# Minibinder design against a fibrinogen C-terminal domain

A tryptophan on a loop marks this site, among tyrosines, phenylalanines and histidines. The target was a fibrinogen C-terminal domain-containing protein from Eumetazoa, and the binder had 63 residues. All structures and binding outcomes here were computed, not measured.

Target: MNKHGGGWTVFQRRMNGKTTFYRDWNSYKRGFGNQSQEFWLGNDHLHQLTSQGKYKMRIDMEDFEKNRKYALYKKFSVGSESSSYVLSVSGYSGDAGDSLTHQNGQKFSTKDKDNDKWDKACAVVFKGAWWHNKCHYSNLNGLYLGGKHDSFANGVNWYHWKGYHYSLKETVMMIRKV

Starting binder: QNYEIVHPAPEGDPPVPIILVRKNGAEVSLEDVLEVVRRHPYVREIHIITDDGRSLALIRVRR

The predicted pose of the binder on its target:
Amino acid sequence: MNKHGGGWTVFQRRMNGKTTFYRDWNSYKRGFGNQSQEFWLGNDHLHQLTSQGKYKMRIDMEDFEKNRKYALYKKFSVGSESSSYVLSVSGYSGDAGDSLTHQNGQKFSTKDKDNDKWDKACAVVFKGAWWHNKCHYSNLNGLYLGGKHDSFANGVNWYHWKGYHYSLKETVMMIRKV
Amino acid sequence: QNYEIVHPAPEGDPPVPIILVRKNGAEVSLEDVLEVVRRHPYVREIHIITDDGRSLALIRVRR
């Protein structure tokens, strides 16, 4: 991926809703989907990459009216499975607003593995695997609801840009060695 | 307690939204909402949801 200076590795893409992201722990561990389309790279691979060097992360987002915004994090890593793929993220910049730093230090949760800070399962209630605390400002692995939606916070949401009732058209999450 | 706050503000910053999760089917009253508004002077939105995530109300706070 050379769009933003070369050497970027994409680990998540949403674009058309043809791939379900409401998947179990093993799927998120190993990865799923098609790397030329919608996919998740795999939390083991993400940990392997980000544990062997210093990485930054960029998230590109697009709504259904061709507006694009981004978030950039100077530091990004994911812990091992024994840490429940704990998120380390800091150094926000961008024009989308910061809907991820709140999740710093949180474990990854899926529909079948609840590691959040709530006695209910955020990943089940909001239909998205994520580094939930109680619960999230972003839900980029959420349901592909195609823009405005009446349901609460269960779409492909980035709160600080479009709120909890707008599911984005496109997302690309990518990392680059610093 | 008829509700639980589910989306606490980031440490050190005033909250933008507050999410109230109804406990055990209990009704979240106007008095409960007014107490939340009083205790959180920077709140702009309150979302009331069921414990399975179904939206019950969106309240916009104007000051």
């Amino acid at each position: 991926m050379n769009k933003h200076g070369g050497g970027w590795t994409v680990f998540q893409r949403r674009m058309n809703g043809k791939t379900t992201f409401y998947r179990d722990w093993n799927s998120y561990k190993r990865g799923f989907g098609n790397q030329s389309q919608e996919f998740w790279l795999g939390n083991d691979h993400l940990h392997q990459l980000t544990s062997q060097g210093k990485y930054k992360m960029r998230i590109d987002m697009e709504d259904f009216e061709k507006n694009r915004k981004y978030a950039l994090y100077k530091k990004f890593s994911v812990g091992s499975e024994s840490s429940s793929y704990v998120l380390s993220v800091s150094g926000y910049s961008g024009d989308a607003g910061d809907s991820l730093t709140h999740q710093n230090g949180q474990k990854f949760s899926t529909k079948d593995k609840d590691n959040d800070k709530w006695d209910k399962a955020c990943a089940v209630v909001f239909k998205g695997a994520w580094w939930h605390n109680k619960c999230h400002y972003s839900n980029l692995n959420g349901l592909y609801l195609g823009g405005k939606h009446d349901s609460f916070a269960n779409g492909v949401n980035w709160y600080h840009w479009k709120g909890y009732h707008y599911s984005l058209k496109e997302t690309v999450m990518m990392i680059r060695k610093v | 307690q008829n509700y639980e706050i589910v989306h606490p503000a980031p440490e050190g910053d005033p909250p933008v939204p507050i999410i109230l999760v109804r406990k055990n089917g209990a009704e979240v009253s106007l008095e409960d909402v007014l107490e939340v508004v009083r205790r959180h002077p920077y709140v702009r939105e309150i979302h009331i949801i069921t414990d399975d995530g179904r939206s019950l109300a969106l309240i916009r706070v104007r000051r």

Residues numbered above 100 belong to the target, and all others to the binder. The starting design, which had no reliable docked pose, served as the initial lead.

## V6A+V16I

The thing to know about V6A+V16I is that it weakened the predicted interaction. It shortened a side chain on the first strand and lengthened one on the second. Neither design docked convincingly, so contacts could not explain the decline.

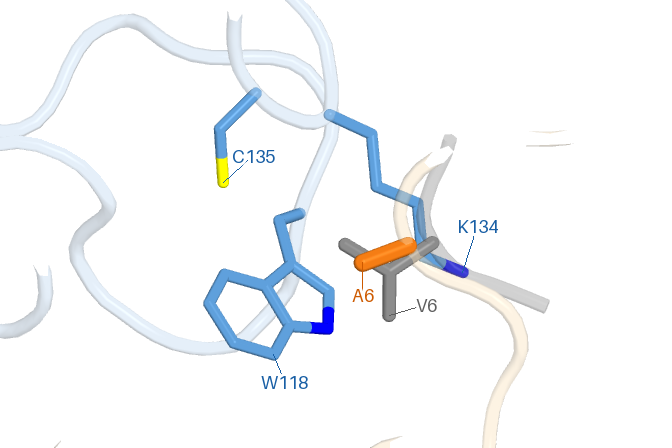
V6A near target W118, K134 and C135, with the old side chain gray, the new one orange and target residues blue. Only one of the repeated predictions is pictured each time, with dashes for its possible hydrogen bonds; the description keeps to bonds found in a majority of the models.

## V6L+H7N

Against the current lead, V6L+H7N was predicted to bind far better. A definite pose appeared, with L6 resting on target W118, F126 and K134. In the following loop, N7 hydrogen-bonded to the backbone of K134, C135 and H136, and to Y137 and Y164.

Leucine's extra reach and asparagine's compact amide plausibly suited these greasy and polar patches, though their effects could not be separated. This variant became the current lead.

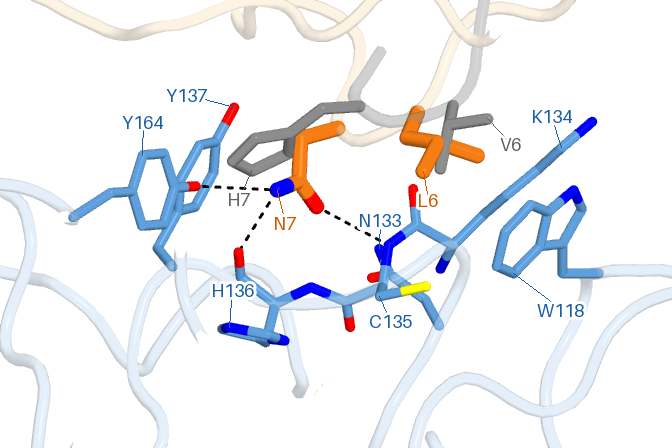
V6L+H7N beside target W118, K134, C135, H136, Y137 and Y164.

## E4M+L6A

As for E4M+L6A, the binder ended up far worse in the prediction, with no dependable pose. E4 had formed a salt bridge with target K134 and a hydrogen bond with W118. Methionine lacks that charge, and alanine has little of leucine's packing surface, so either loss could have mattered.

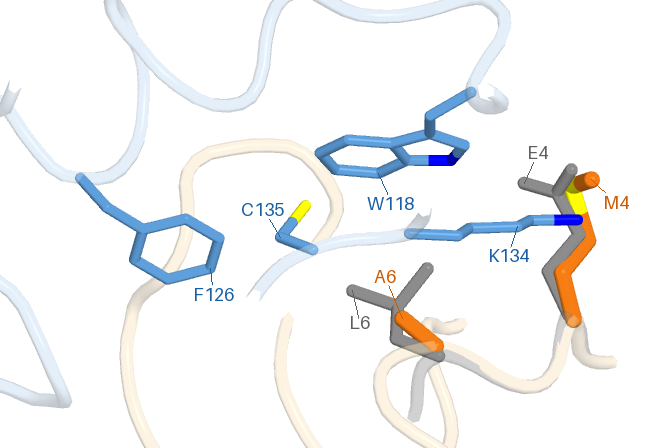
E4M+L6A laid onto the earlier pose, near target W118, F126 and K134.

## L6Y+N7Y

The main point about L6Y+N7Y is that it greatly weakened the modelled interaction. The binder no longer settled on the target. Large rings may have been too bulky where leucine and asparagine had fitted against the K134–Y137 loop.

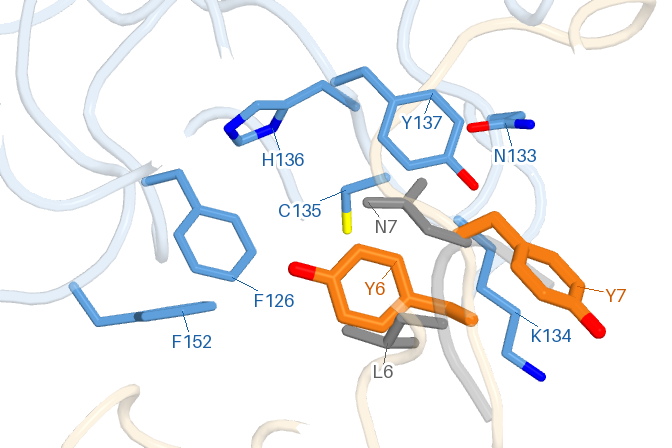
L6Y+N7Y laid onto the earlier pose, near target F126, K134, H136 and Y137.

## L6V+I19W

Compared with the current lead, L6V+I19W gave worse predicted binding. V6 still touched target W118 and K134 but fell short of F126. On the second strand, W19 kept isoleucine's contacts with F152 and Y164 and added F126, C135 and A153. The shorter valine may have cost more than the broad ring supplied.

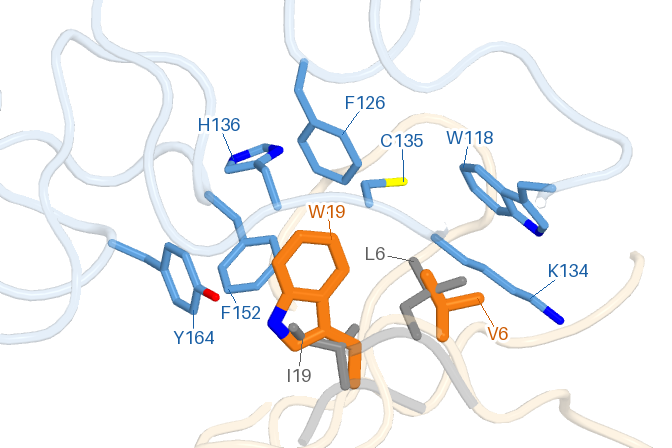
L6V+I19W among target W118, F126, K134, F152 and Y164.

## L6G+I19T

With L6G+I19T, expected binding was far worse and the pose became uncertain. Glycine removed the side chain lying on target W118, F126 and K134, while threonine put a hydroxyl where isoleucine had met F152 and Y164. Too little hydrophobic surface probably remained.

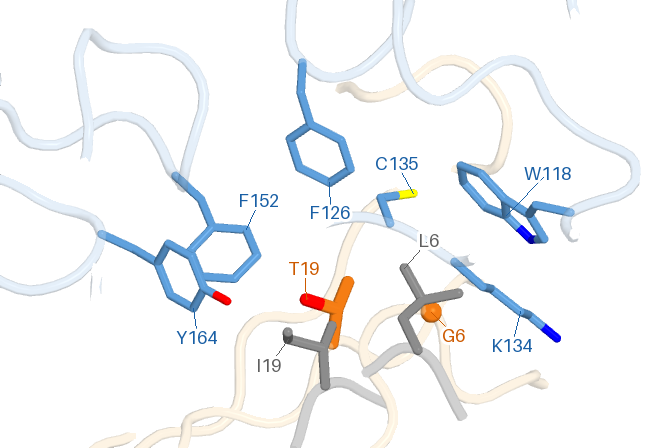
L6G+I19T near target W118, F126, F152 and Y164.

## E4Q+I5E

What mattered about E4Q+I5E was a sharp weakening of the predicted interaction. Q4 kept the hydrogen bond to target W118 and lay against K134, but lost the salt bridge. Relief from the like charge of nearby D119 apparently did not compensate. Position 5 only grazed K134 either way, although glutamate may also have suited the strand less well than isoleucine.

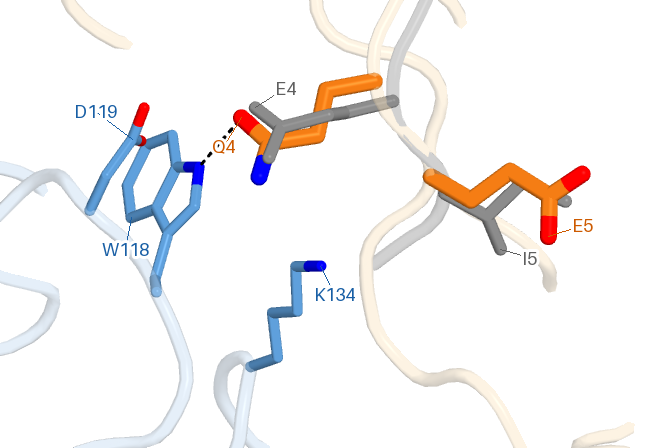
E4Q+I5E beside target W118, D119 and K134.

## L6V+I19F

Next to the current lead, L6V+I19F was computed to be far worse. No trustworthy pose replaced the packing of L6 and I19. L6V+I19W had stayed docked and differed only at position 19, suggesting that tryptophan served there better than phenylalanine.

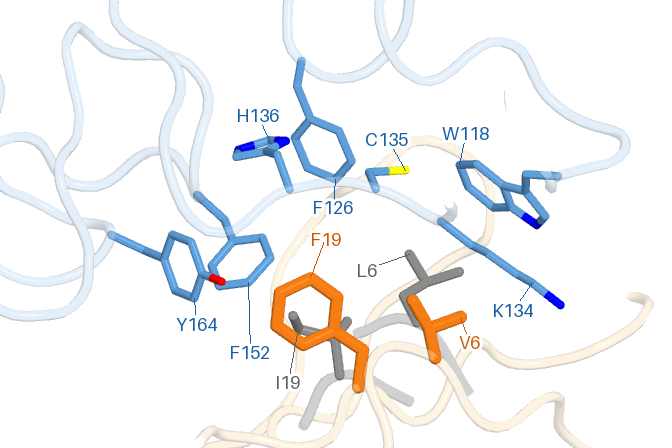
L6V+I19F near target W118, F126, F152 and Y164.

## N7I+G25N

As for N7I+G25N, the binder was predicted to bind about as well as before. I7 lost asparagine's hydrogen bonds and merely brushed target K134, while loop position 25 stayed out of steady contact. Binder I49 gained packing on F126, and H47 lost it on Y164. The contacts did not explain why so much could be lost so cheaply. The current lead stayed.

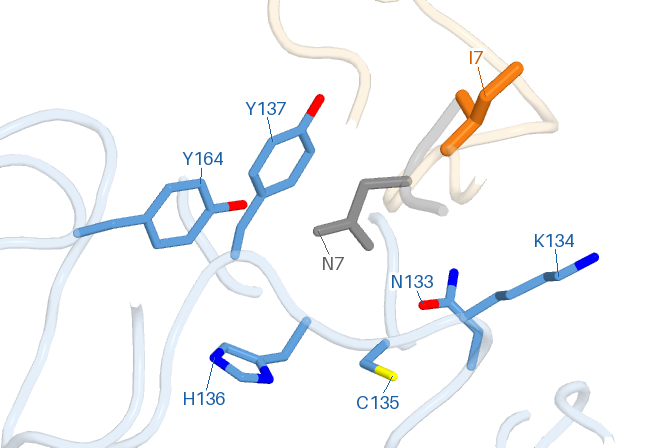
N7I beside target K134, C135, H136, Y137 and Y164.

## I19W+R22P

The thing to know about I19W+R22P is that it strengthened the predicted interaction. W19 extended beyond target F152 and Y164 to F126, C135 and A153, and hydrogen-bonded to Y164. Position 22 had no lasting contact before or after. Binder N7 gained a hydrogen bond to H102, while V21 left W118.

The indole's broad face and NH group probably suited this aromatic patch, though proline may have contributed. The result also pointed to valine as the liability in L6V+I19W. This variant became the current lead.

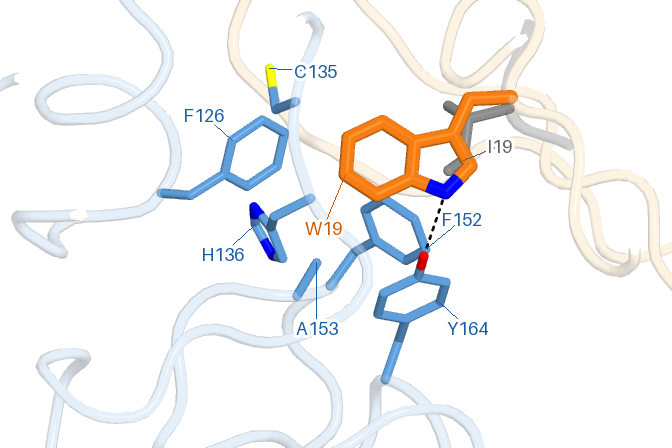
I19W among target F126, C135, F152, A153 and Y164.

## Y42N+L58R

Against the current lead, Y42N+L58R was equivalent in predicted binding and was not kept. Loop position 42 and position 58 on the fourth strand made no steady target contact, which probably explained their tolerance of more polar residues.

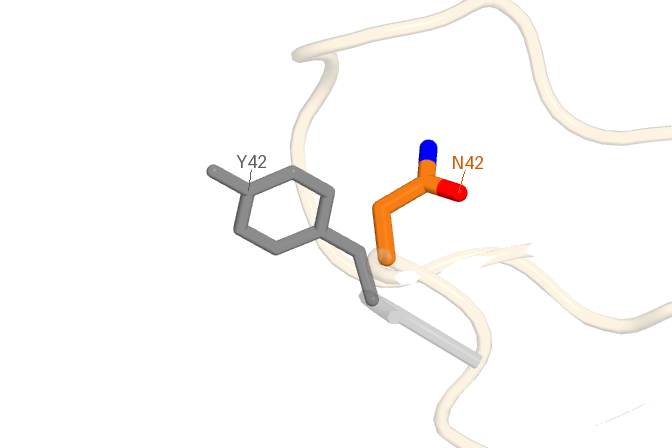
Y42N, with no target residue close enough to draw.

## I5L+L58R

With I5L+L58R, modelled binding ended up about the same. Leucine skimmed target K134 just as isoleucine had, and R58 again found no regular partner. Neither change was carried forward.

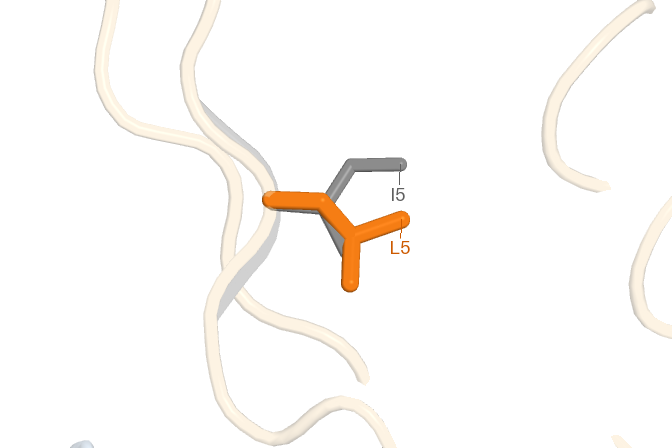
I5L, with no target residue close enough to draw.

## E45D+D51R

The main point about E45D+D51R is that it severely weakened the predicted interaction, leaving no reliable pose. E45, on the third strand, had packed against and hydrogen-bonded to target Y159, which aspartate might be too short to reach. Loop residue D51 had rested on K120, where arginine could bring charge repulsion.

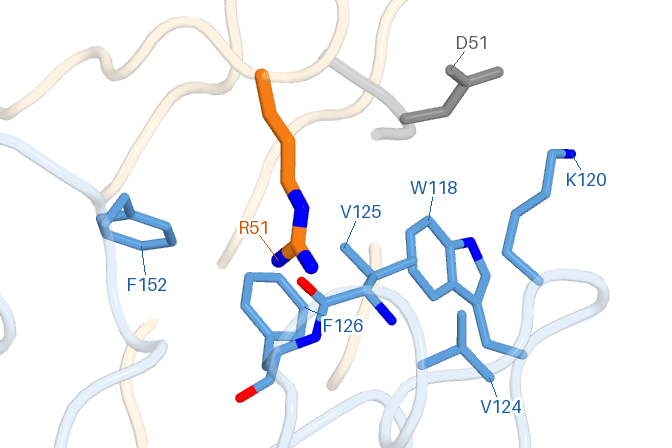
D51R laid onto the earlier pose, near target W118, K120 and F126.

## P8A+S55P

Compared with the current lead, P8A+S55P gave better predicted binding. Position 8 made only glancing contact with target H102 either way. In another binder loop, S55 had hardly reached F152, whereas P55 packed against both F152 and H165. N7 also regained a backbone hydrogen bond to Y137.

Proline's nonpolar ring plausibly suited those aromatic neighbours, but neither change was tested alone. This variant became the current lead.

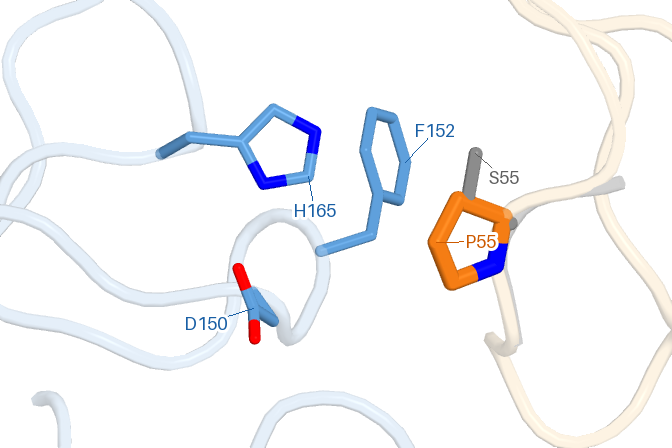
S55P beside target D150, F152 and H165.

## L6F+W19M

As for L6F+W19M, the binder ended up with far worse expected binding. F6 kept target W118 and K134 and added C135. M19, however, held only F152, losing the rest of tryptophan's packing and its hydrogen bond to Y164.

Binder N7 traded its bond to H102 for one to Y164, P55 left H165, and E4 gained packing on K134. Losing the indole was the likeliest cause, though F6 may have shared the blame.

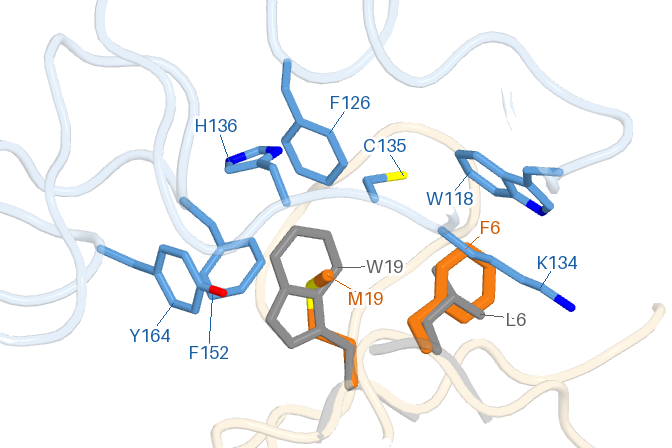
L6F+W19M among target W118, F126, C135, F152 and Y164.

## N7M+D51E

Next to the current lead, N7M+D51E was predicted to bind worse. M7 kept the backbone hydrogen bond with target K134 and packed along K134–Y137, but lost the bonds to H102, C135, H136 and Y137. E51 added a salt bridge to K120. The lost bonds may have outweighed it, although the earlier tolerance of N7I left that reading uncertain.

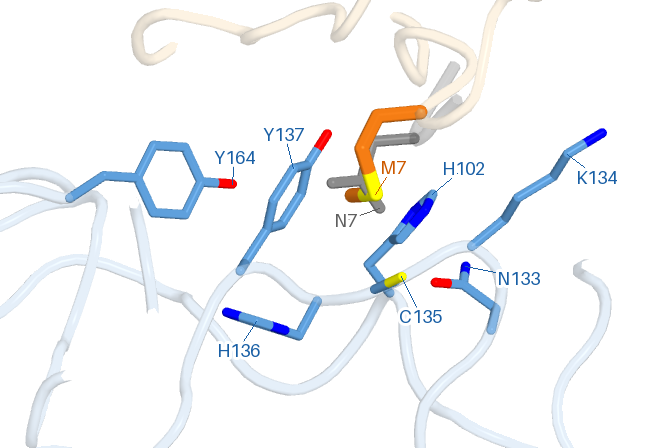
N7M beside target H102, K134, C135, H136 and Y137.

## Final design

The best design carried V6L+H7N+P8A+I19W+R22P+S55P. It had a confident modelled interface and was predicted to bind far better than the start.

Final binder: QNYEILNAAPEGDPPVPIWLVPKNGAEVSLEDVLEVVRRHPYVREIHIITDDGRPLALIRVRR

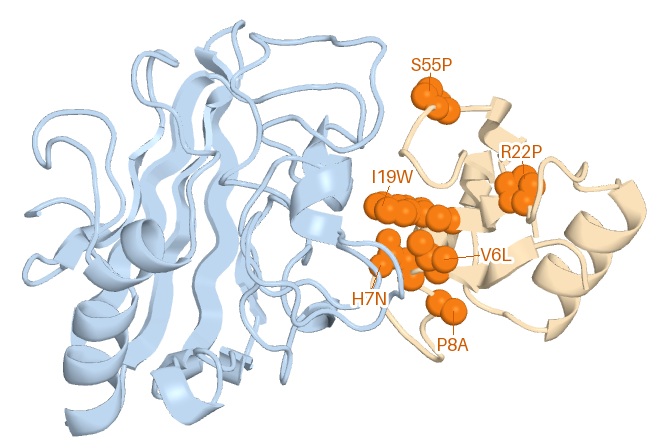
The final complex, with the target pale blue, the binder pale orange and side chains that differ from the start as orange spheres.

## What the target wants

The predictions favored hydrophobic packing bordered by polar contacts. Tryptophan at binder position 19 spanned target F126, C135, H136, F152, A153 and Y164. Leucine at 6 covered W118 and K134, and every variant that replaced it fared worse, always alongside another change. Asparagine at 7 bonded to the K134–Y137 loop, though isoleucine was tolerated once.

Around these, the models favored glutamate at 4 for K134, glutamate at 45 for Y159, aspartate at 51 near K120, and proline at 55 against F152 and H165. The unchanged P15, P17, H47 and I49 completed the packing on H160, Y137, Y159, Y164 and F152.

The predictions argued against smaller or aromatic residues at 6, giving up tryptophan at 19, neutralizing position 4, and shortening 45 while making 51 positive.